Substitutions in a nanobody against a bacterial acylphosphatase

The target, a bacterial acylphosphatase: MPSIKRIHLIIHGIVQGVNFRFSTRQKALSLGLKGWVRNKKDGSVEAVAEGSEEAISEFIKWCNIGPEMANVTKVQIKEVTASSMLGKFSIEF

The starting binder, a nanobody: EVQLVESGGGLVQTGDSLRLSCAASGSTSGINAWAWFRQAPGKQRELVARVFIDGDTFYADFAKVRFTISRDTAKQTVYLQMSSLRPEDTAVYYCAVDLNDRDYWGQGTQVTVSS

In silico complex, binder last:
């Protein structure tokens, strides 16, 4: 079976109010990833993404850059095990 | 900044239909997603439905068959069409939007479904 990987990301920097969630969803959809992205109260962006190892690798590279108006300073990543089924990549409120 | 005003709630009977509206005003350019949430007494707020700027929709399991989210882009309004209402649908229904990567919430509209 192809290797399916799920990661949890916390993205730090100037990352809220810069269209990060919309851009993240667009990128994730282009890579066929399941998961979600949301803004955290502390100013960071949190995401969960699931898919092939190749797609996840590309997603991580993108998250370190973000959209044009963002300034990403740190991305914390952990591989996680499924606690629930993920759907089509969404923006969470 | 955007202001959201929900309307269309009220007291209805089991089996009835109801359409909720959420009118957005102010700076509405840049809204990327719309959602309806609900909160019943003593319970946590829960998602009902979302629609994204690209037209994709998501529904909570309880809403998949009975509820439809839709938009009127000319009026900057999002709707929740609810059918086959049940007493467990009794809640305050909130509209929310993602505007330029920020969350905005309406004040809610009460829906009460009597048996």
């Amino acid at each position: 079976m192809p290797s399916i990987k799920r990661i949890h990301l916390i993205i730090h920097g100037i990352v809220q109010g810069v269209n990060f969630r919309f851009s993240t969803r667009q990128k994730a959809l282009s890579l066929g990833l399941k998961g979600w992205v949301r803004n955290k109260k502390d100013g960071s962006v949190e995401a969960v993404a699931e898919g092939s190892e190749e797609a996840i690798s590309e997603f991580i590279k993108w998250c370190n850059i973000g959209p044009e108006m963002a300034n990403v300073t740190k991305v914390q990543i952990k591989e996680v095990t499924a606690s629930s089924m993920l759907g089509k990549f969404s923006i969470e409120f | 900044e955007v202001q959201l005003v929900e309307s269309g709630g009220g007291l209805v009977q089991t089996g009835d239909s109801l359409r909720l509206s959420c009118a957005a005003s102010g700076s509405t350019s840049g809204i990327n997603a719309w959602a309806w949430f609900r909160q019943a007494p003593g319970k946590q707020r829960e998602l009902v439905a979302r629609v994204f700027i690209d037209g994709d929709t998501f529904y909570a399991d309880f809403a998949k068959v009975r509820f439809t989210i839709s938009r009127d882009t000319a009026k900057q309004t999002v709707y929740l069409q609810m059918s086959s209402l049940r007493p467990e649908d009794t809640a305050v229904y909130y509209c929310a939007v993602d505007l330029n990567d920020r969350d905005y919430w309406g004040q809610g509209t009460q829906v009460t479904v009597s048996s």

The site takes in the target's loop from V15 to N19, the helix bearing F20, R21, F22, R25 and L29, the strand residue N39, and the closing stretch from K88 to F93. Residues are numbered sequentially along each chain, without an antibody numbering scheme. Every structure and binding outcome here is a computational prediction, and none comes from an assay. Each design is built on the running best and compared with it, beginning with the starting binder.

1. Does the binder gain or lose affinity with I53V in CDR2 and D98F in CDR3? Prediction: it loses a great deal. In the starting binder, I53 rests against the target's F22, while D98 forms a salt bridge with the target's R21 and touches its F93. The variant cannot be placed reliably on the target, so there are no new contacts to read. Trimming one side chain and swapping an acid for a bulky ring could each do harm, and this design cannot separate them.

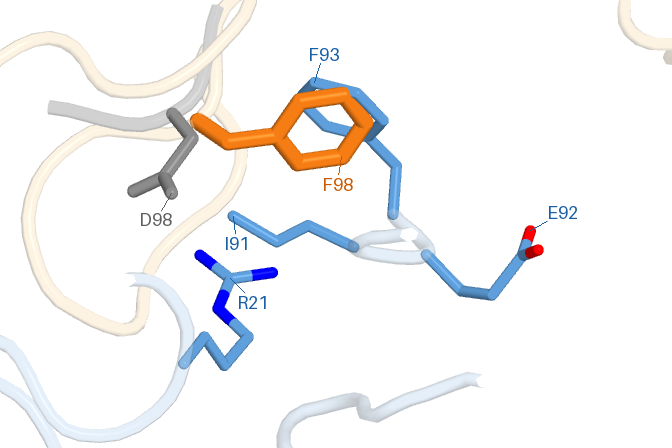
D98F, with the variant laid onto the earlier pose, showing the old side chain in gray, the new one in orange and target residues R21, I91, E92 and F93 in blue. Here and below, any dashes link polar atoms that lie close in one sampled model; the text follows the consensus of the predictions, so the two can differ.

2. How do F52T in CDR2 and R102I in CDR3 change affinity? Prediction: they raise it. The binder's F52 lies against the target's R25, S90 and I91, and the smaller T52 keeps only R25. Position 102 touches the target's G17 as either arginine or isoleucine. The contacts do not explain the gain. Removing a positive charge near the target's R21 may help, but neither substitution can be credited alone. Both pass into the running best.

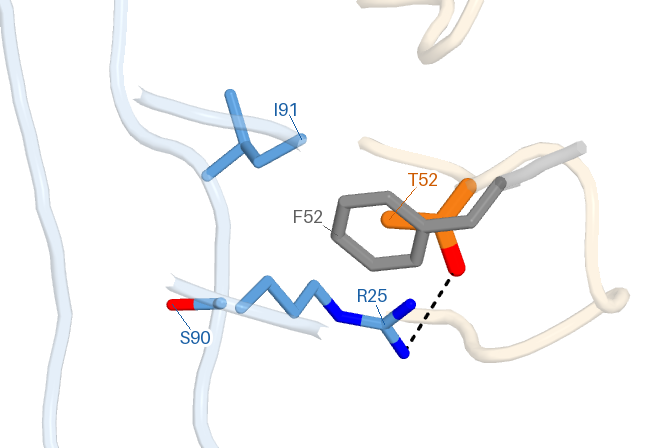
F52T beside target residues R25, S90 and I91.

3. Imagine a binder that differs from the running best only by D56S in CDR2. How does its affinity compare? Prediction: it is lower. The binder's D56 forms salt bridges with the target's R25 and K88 and also leans on K88. Serine offers only a hydrogen bond to K88. A neutral hydroxyl is presumably a poor replacement for a carboxylate facing positive side chains.

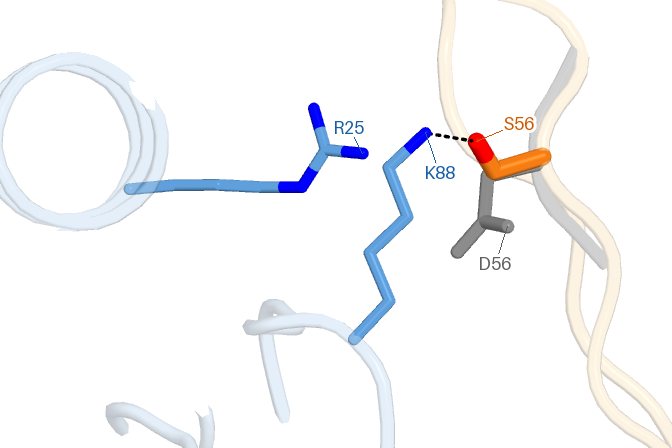
D56S with target residues R25 and K88.

4. Suppose we introduce L99I in CDR3. What happens to binding? Prediction: it stays about where it is. Neither leucine nor isoleucine at this binder position makes lasting contact with the target, so rearranging the branches of the side chain probably changes little that the target encounters. The running best keeps L99.

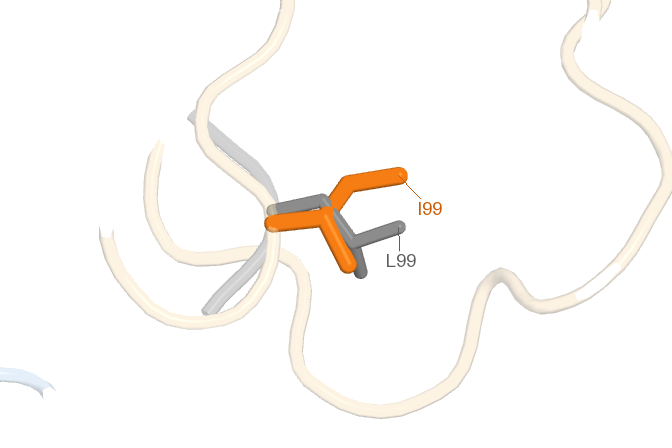
L99I, with no target residue near enough to draw.

5. Could D56S and L99I together give the binder a tighter hold? Prediction: no, a looser one. The binder's S56 again trades the salt bridges to the target's R25 and K88 for a hydrogen bond to K88, and I99 stays clear of the target. Since D56S alone is unfavorable and L99I alone is neutral, the loss most likely comes from position 56.

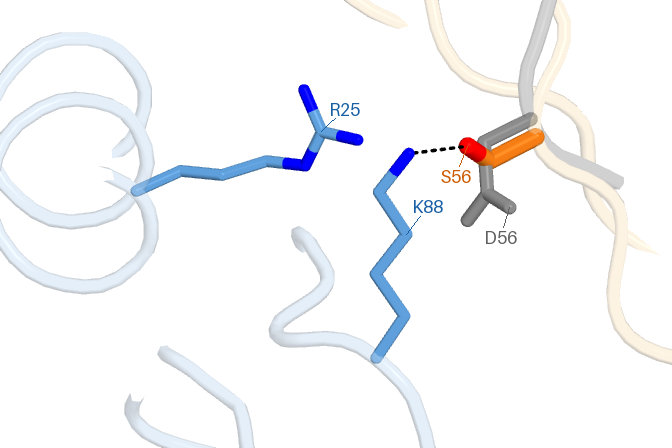
D56S, in the double variant, with target residues R25 and K88.

6. Does the D98I variant gain or lose affinity? Prediction: it gains. The binder's D98 touches the target's R21 and F93 and forms a salt bridge with R21. Isoleucine gives up the bridge but stays against both residues and reaches the target's I91 as well. A hydrocarbon side chain plausibly suits this largely nonpolar setting better than an acid does.

The surroundings shift too. The binder's I53 gains contact with the target's F22, and the binder's D101 gains a backbone hydrogen bond to R21 while losing its close fit against R21 and its backbone hydrogen bond to the target's N39. The hydrogen bond from the binder's N32 to the target's N19 also goes. D98I joins the running best.

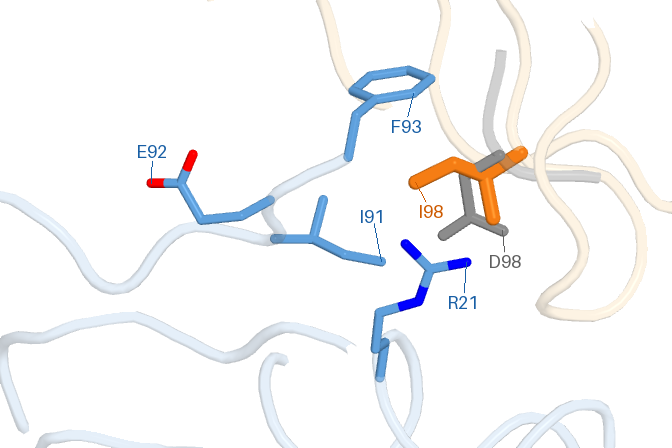
D98I among target residues R21, I91, E92 and F93.

7. How does F58V in CDR2 change affinity? Prediction: it leaves it roughly unchanged. The binder's F58 touches the target's K88 and S90 in the starting complex, but in the running best it has no persistent partner, and valine finds none either. With the ring disengaged, removing it apparently costs little. F58 stays.

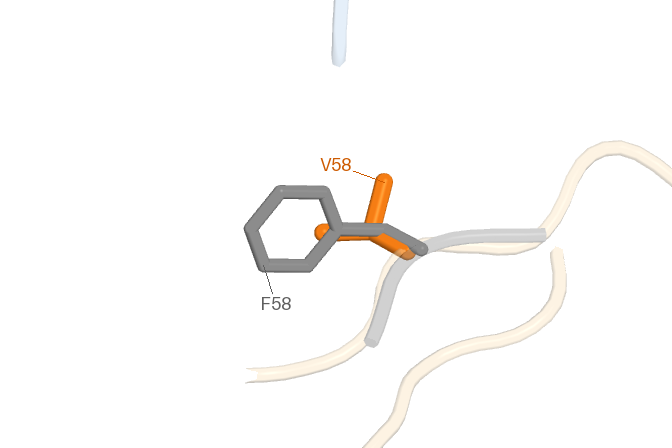
F58V, with no target residue within drawing range.

8. Picture the running best with only I98T changed. How does its affinity compare? Prediction: it is lower. The binder's I98 lies against the target's R21, I91 and F93, whereas threonine reaches only F93. A new contact between the binder's D103 and F93 does not make up the difference. Threonine branches at the same carbon as isoleucine but is shorter and polar, which suggests that branching alone is not enough here.

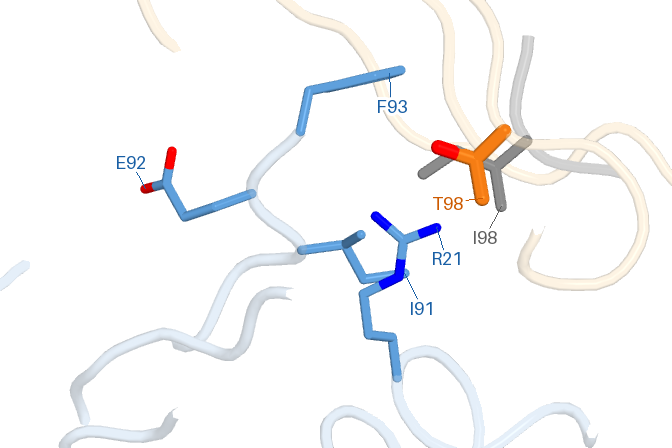
I98T among target residues R21, I91, E92 and F93.

9. If we introduce I102D in CDR3, what happens to binding? Prediction: it decreases. The binder's I102 only grazes the target's G17 and R21, and aspartate only grazes R21, without forming a salt bridge. Such faint contacts explain little. One possibility is that another acid between the binder's D101 and D103 unsettles the loop through charge repulsion.

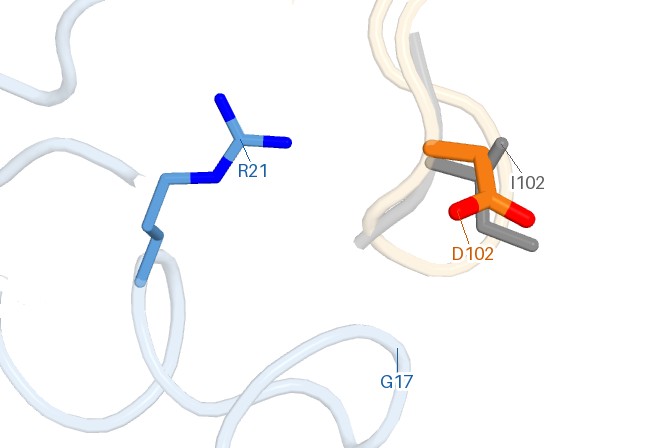
I102D near target residues G17 and R21.

10. Could I98P with I102L tighten the binder's hold? Prediction: no, the hold is far looser. In the running best, the binder's I98 sits against the target's R21, I91 and F93, and I102 brushes G17 and R21. The variant yields no trustworthy bound structure. Proline restricts the backbone and removes its amide hydrogen, so it could distort CDR3, though I102L may share the blame.

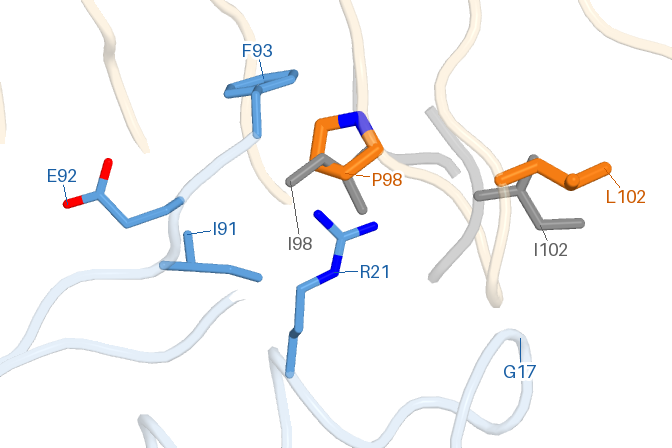
I98P and I102L laid onto the earlier pose, with target residues G17, R21, I91, E92 and F93.

11. Does the binder gain or lose affinity with D103E in CDR3? Prediction: it loses heavily. Aspartate and glutamate both form a salt bridge with the target's R21, so the local contact looks the same. The losses appear in CDR2, where the binder's T52 gives up its hydrogen bond and close contact with the target's R25, and I53 leaves the target's F22. Perhaps the longer acid can keep its bridge only by shifting the binder.

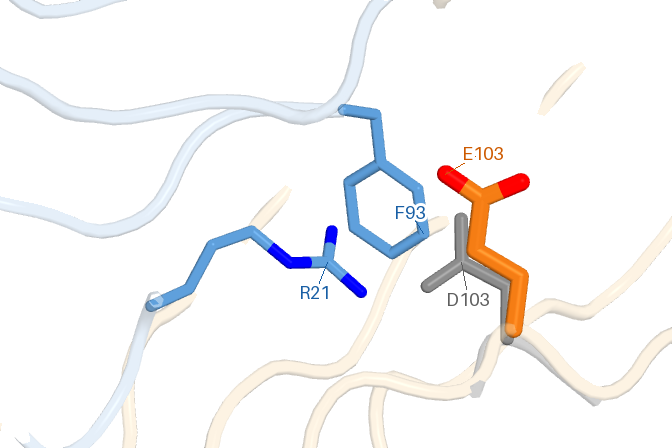
D103E with target residues R21 and F93.

12. How does D54E in CDR2 change affinity? Prediction: it lowers it. The salt bridge from this binder position to the target's R25 survives, and the binder's D101 regains its backbone hydrogen bond to the target's N39. However, the binder's T52 again loses its hydrogen bond and contact with R25, and I53 parts from F22. The extra methylene seems to preserve the charge pairing at the expense of its neighbors' fit.

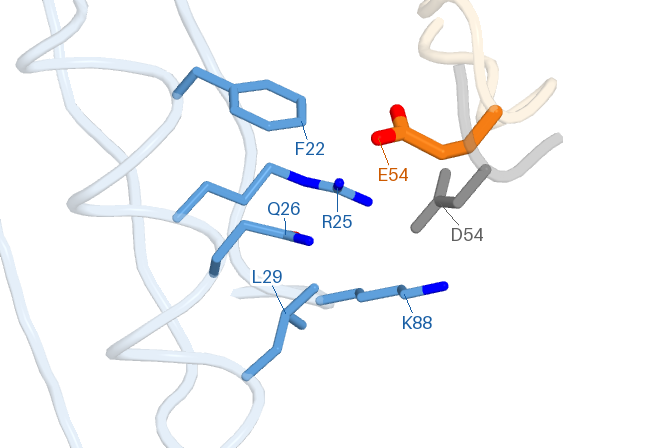
D54E facing target residues F22, R25, Q26, L29 and K88.

13. Imagine the running best with both D54S and D56S. How does its affinity compare? Prediction: it is much lower. The binder's D54 forms a salt bridge with the target's R25, and in this running best D56 rests against the target's K88. With both turned to serine, no dependable binding arrangement emerges. CDR2 likely needs negative charge opposite this basic patch. D56S is unfavorable by itself on an earlier background, but D54S is not tested alone, so its share is uncertain.

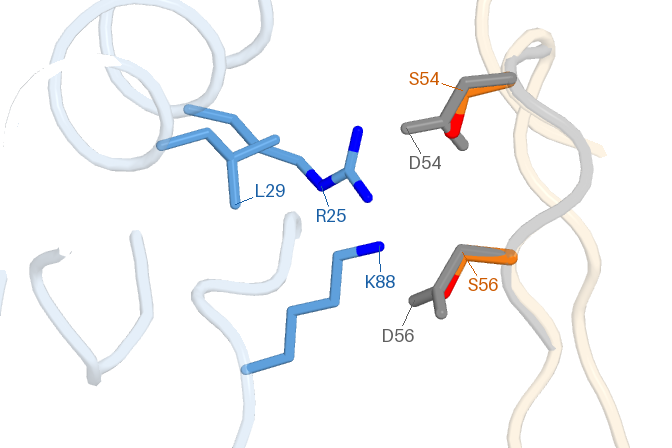
D54S and D56S laid onto the earlier pose, with target residues R25, L29 and K88.

14. Say we introduce A35I in CDR1. What happens to binding? Prediction: it decreases sharply. The methyl group of the binder's A35 sits against the target's F93, and with isoleucine there the complex cannot be modelled with confidence. The likely cause is crowding, with the larger side chain taking space that the target's ring needs.

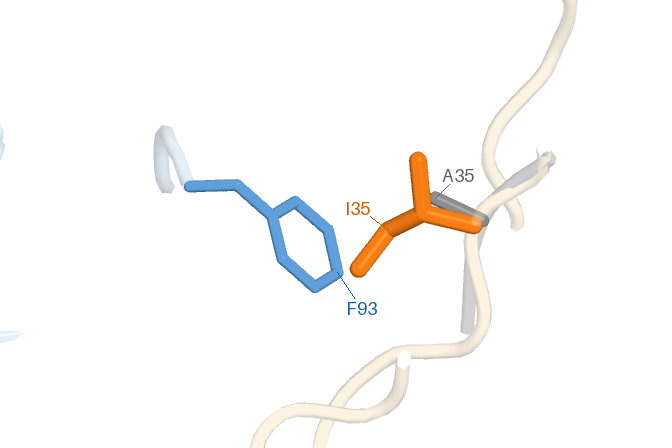
A35I laid onto the earlier pose, next to target residue F93.

15. Could I98L give the binder a tighter hold? Prediction: no, a much looser one. Leucine keeps the contacts with the target's I91 and F93 but loses the one with R21, and the salt bridge between the binder's R50 and the target's E92 disappears. Leucine matches isoleucine in size and is similarly hydrophobic, but branches one carbon farther out, so shape appears to matter here as well as nonpolar character.

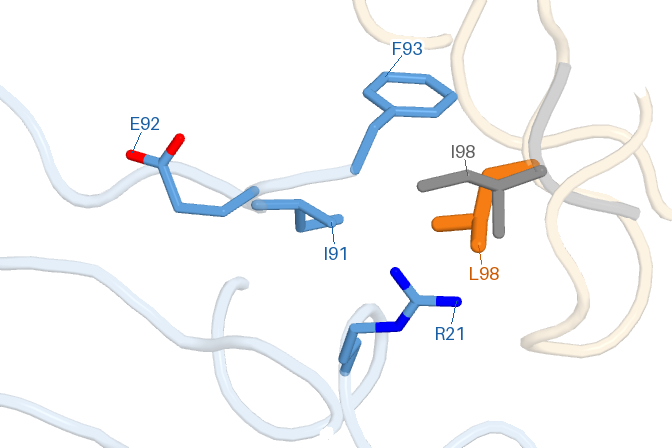
I98L among target residues R21, I91, E92 and F93.

16. Does the R50Q variant, changed in CDR2, gain or lose affinity? Prediction: it gains. The binder's R50 forms a salt bridge with the target's E92 and touches F93. Glutamine keeps the F93 contact and replaces the bridge with a hydrogen bond to the backbone of the target's I91. The binder's F58 also returns to the target's K88 and S90, and its framework residue W105 meets F93. The shorter, neutral side chain may let the binder settle closer to this end of the target. R50Q enters the running best.

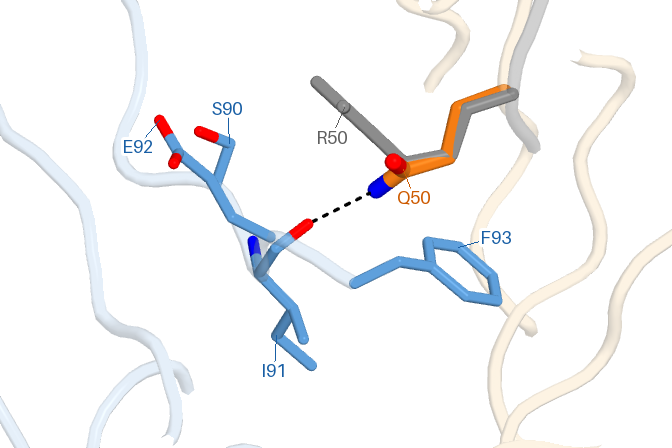
R50Q alongside target residues S90, I91, E92 and F93.

17. How do V97Y and I98L, both in CDR3, change affinity? Prediction: they lower it greatly. Binder position 97 makes only glancing contact with the target's F93, whether valine or tyrosine. At position 98, isoleucine touches the target's R21 and F93, while leucine touches I91 and F93. Leucine thus misses R21 again and may account for the loss, although tyrosine's effect is not isolated.

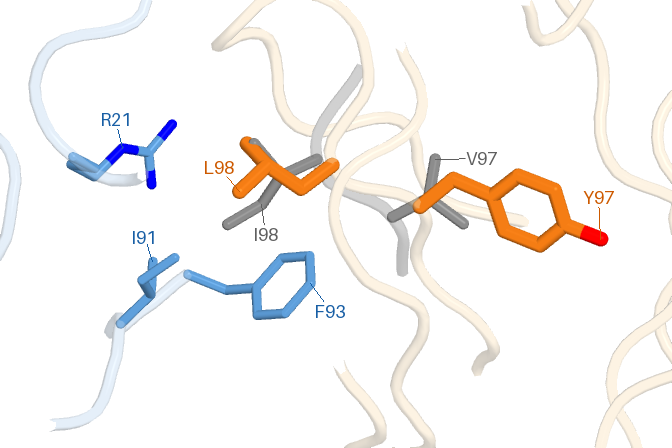
V97Y and I98L near target residues R21, I91 and F93.

The best design overall is design 16, which carries R50Q, F52T, D98I and R102I. It is predicted to bind far better than the starting binder, and its interface is modelled with confidence.

Its sequence: EVQLVESGGGLVQTGDSLRLSCAASGSTSGINAWAWFRQAPGKQRELVAQVTIDGDTFYADFAKVRFTISRDTAKQTVYLQMSSLRPEDTAVYYCAVILNDIDYWGQGTQVTVSS

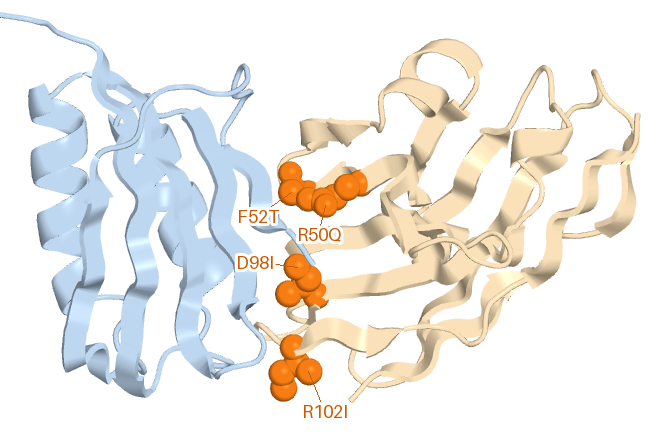
The final complex, with the target in pale blue, the binder in pale orange and the side chains that differ from the start as orange spheres.

What does this target want from a binder? The predictions favor a snug, mostly nonpolar seat for the target's F93, built from the binder's A33, A35, F37, Q50, A96, I98, D103 and W105. Position 35 does better small, position 98 does best as isoleucine among the residues tried, and position 50 prefers a neutral amide that reaches the target's backbone.

They also favor short acids opposite the target's basic residues. The binder's D54 and D56 face R25, with D56 also reaching K88, while D101 and D103 pair with R21. D101, never substituted here, also hydrogen bonds to the target's backbone from G17 to F20. Around these, the binder's N32 and I53 cover the target's F22, and T52 lies against R25. The binder's positions 58 and 99 tolerate the substitutions tried, though F58 is tested only while away from the target.

The predictions argue against bulk at binder position 35, leucine or threonine at 98, serine at 56, an acid at 102 and glutamate at 54 or 103. Salt bridges alone are a poor guide, since two of the favored substitutions give one up, while both glutamates keep theirs and are still predicted to weaken binding.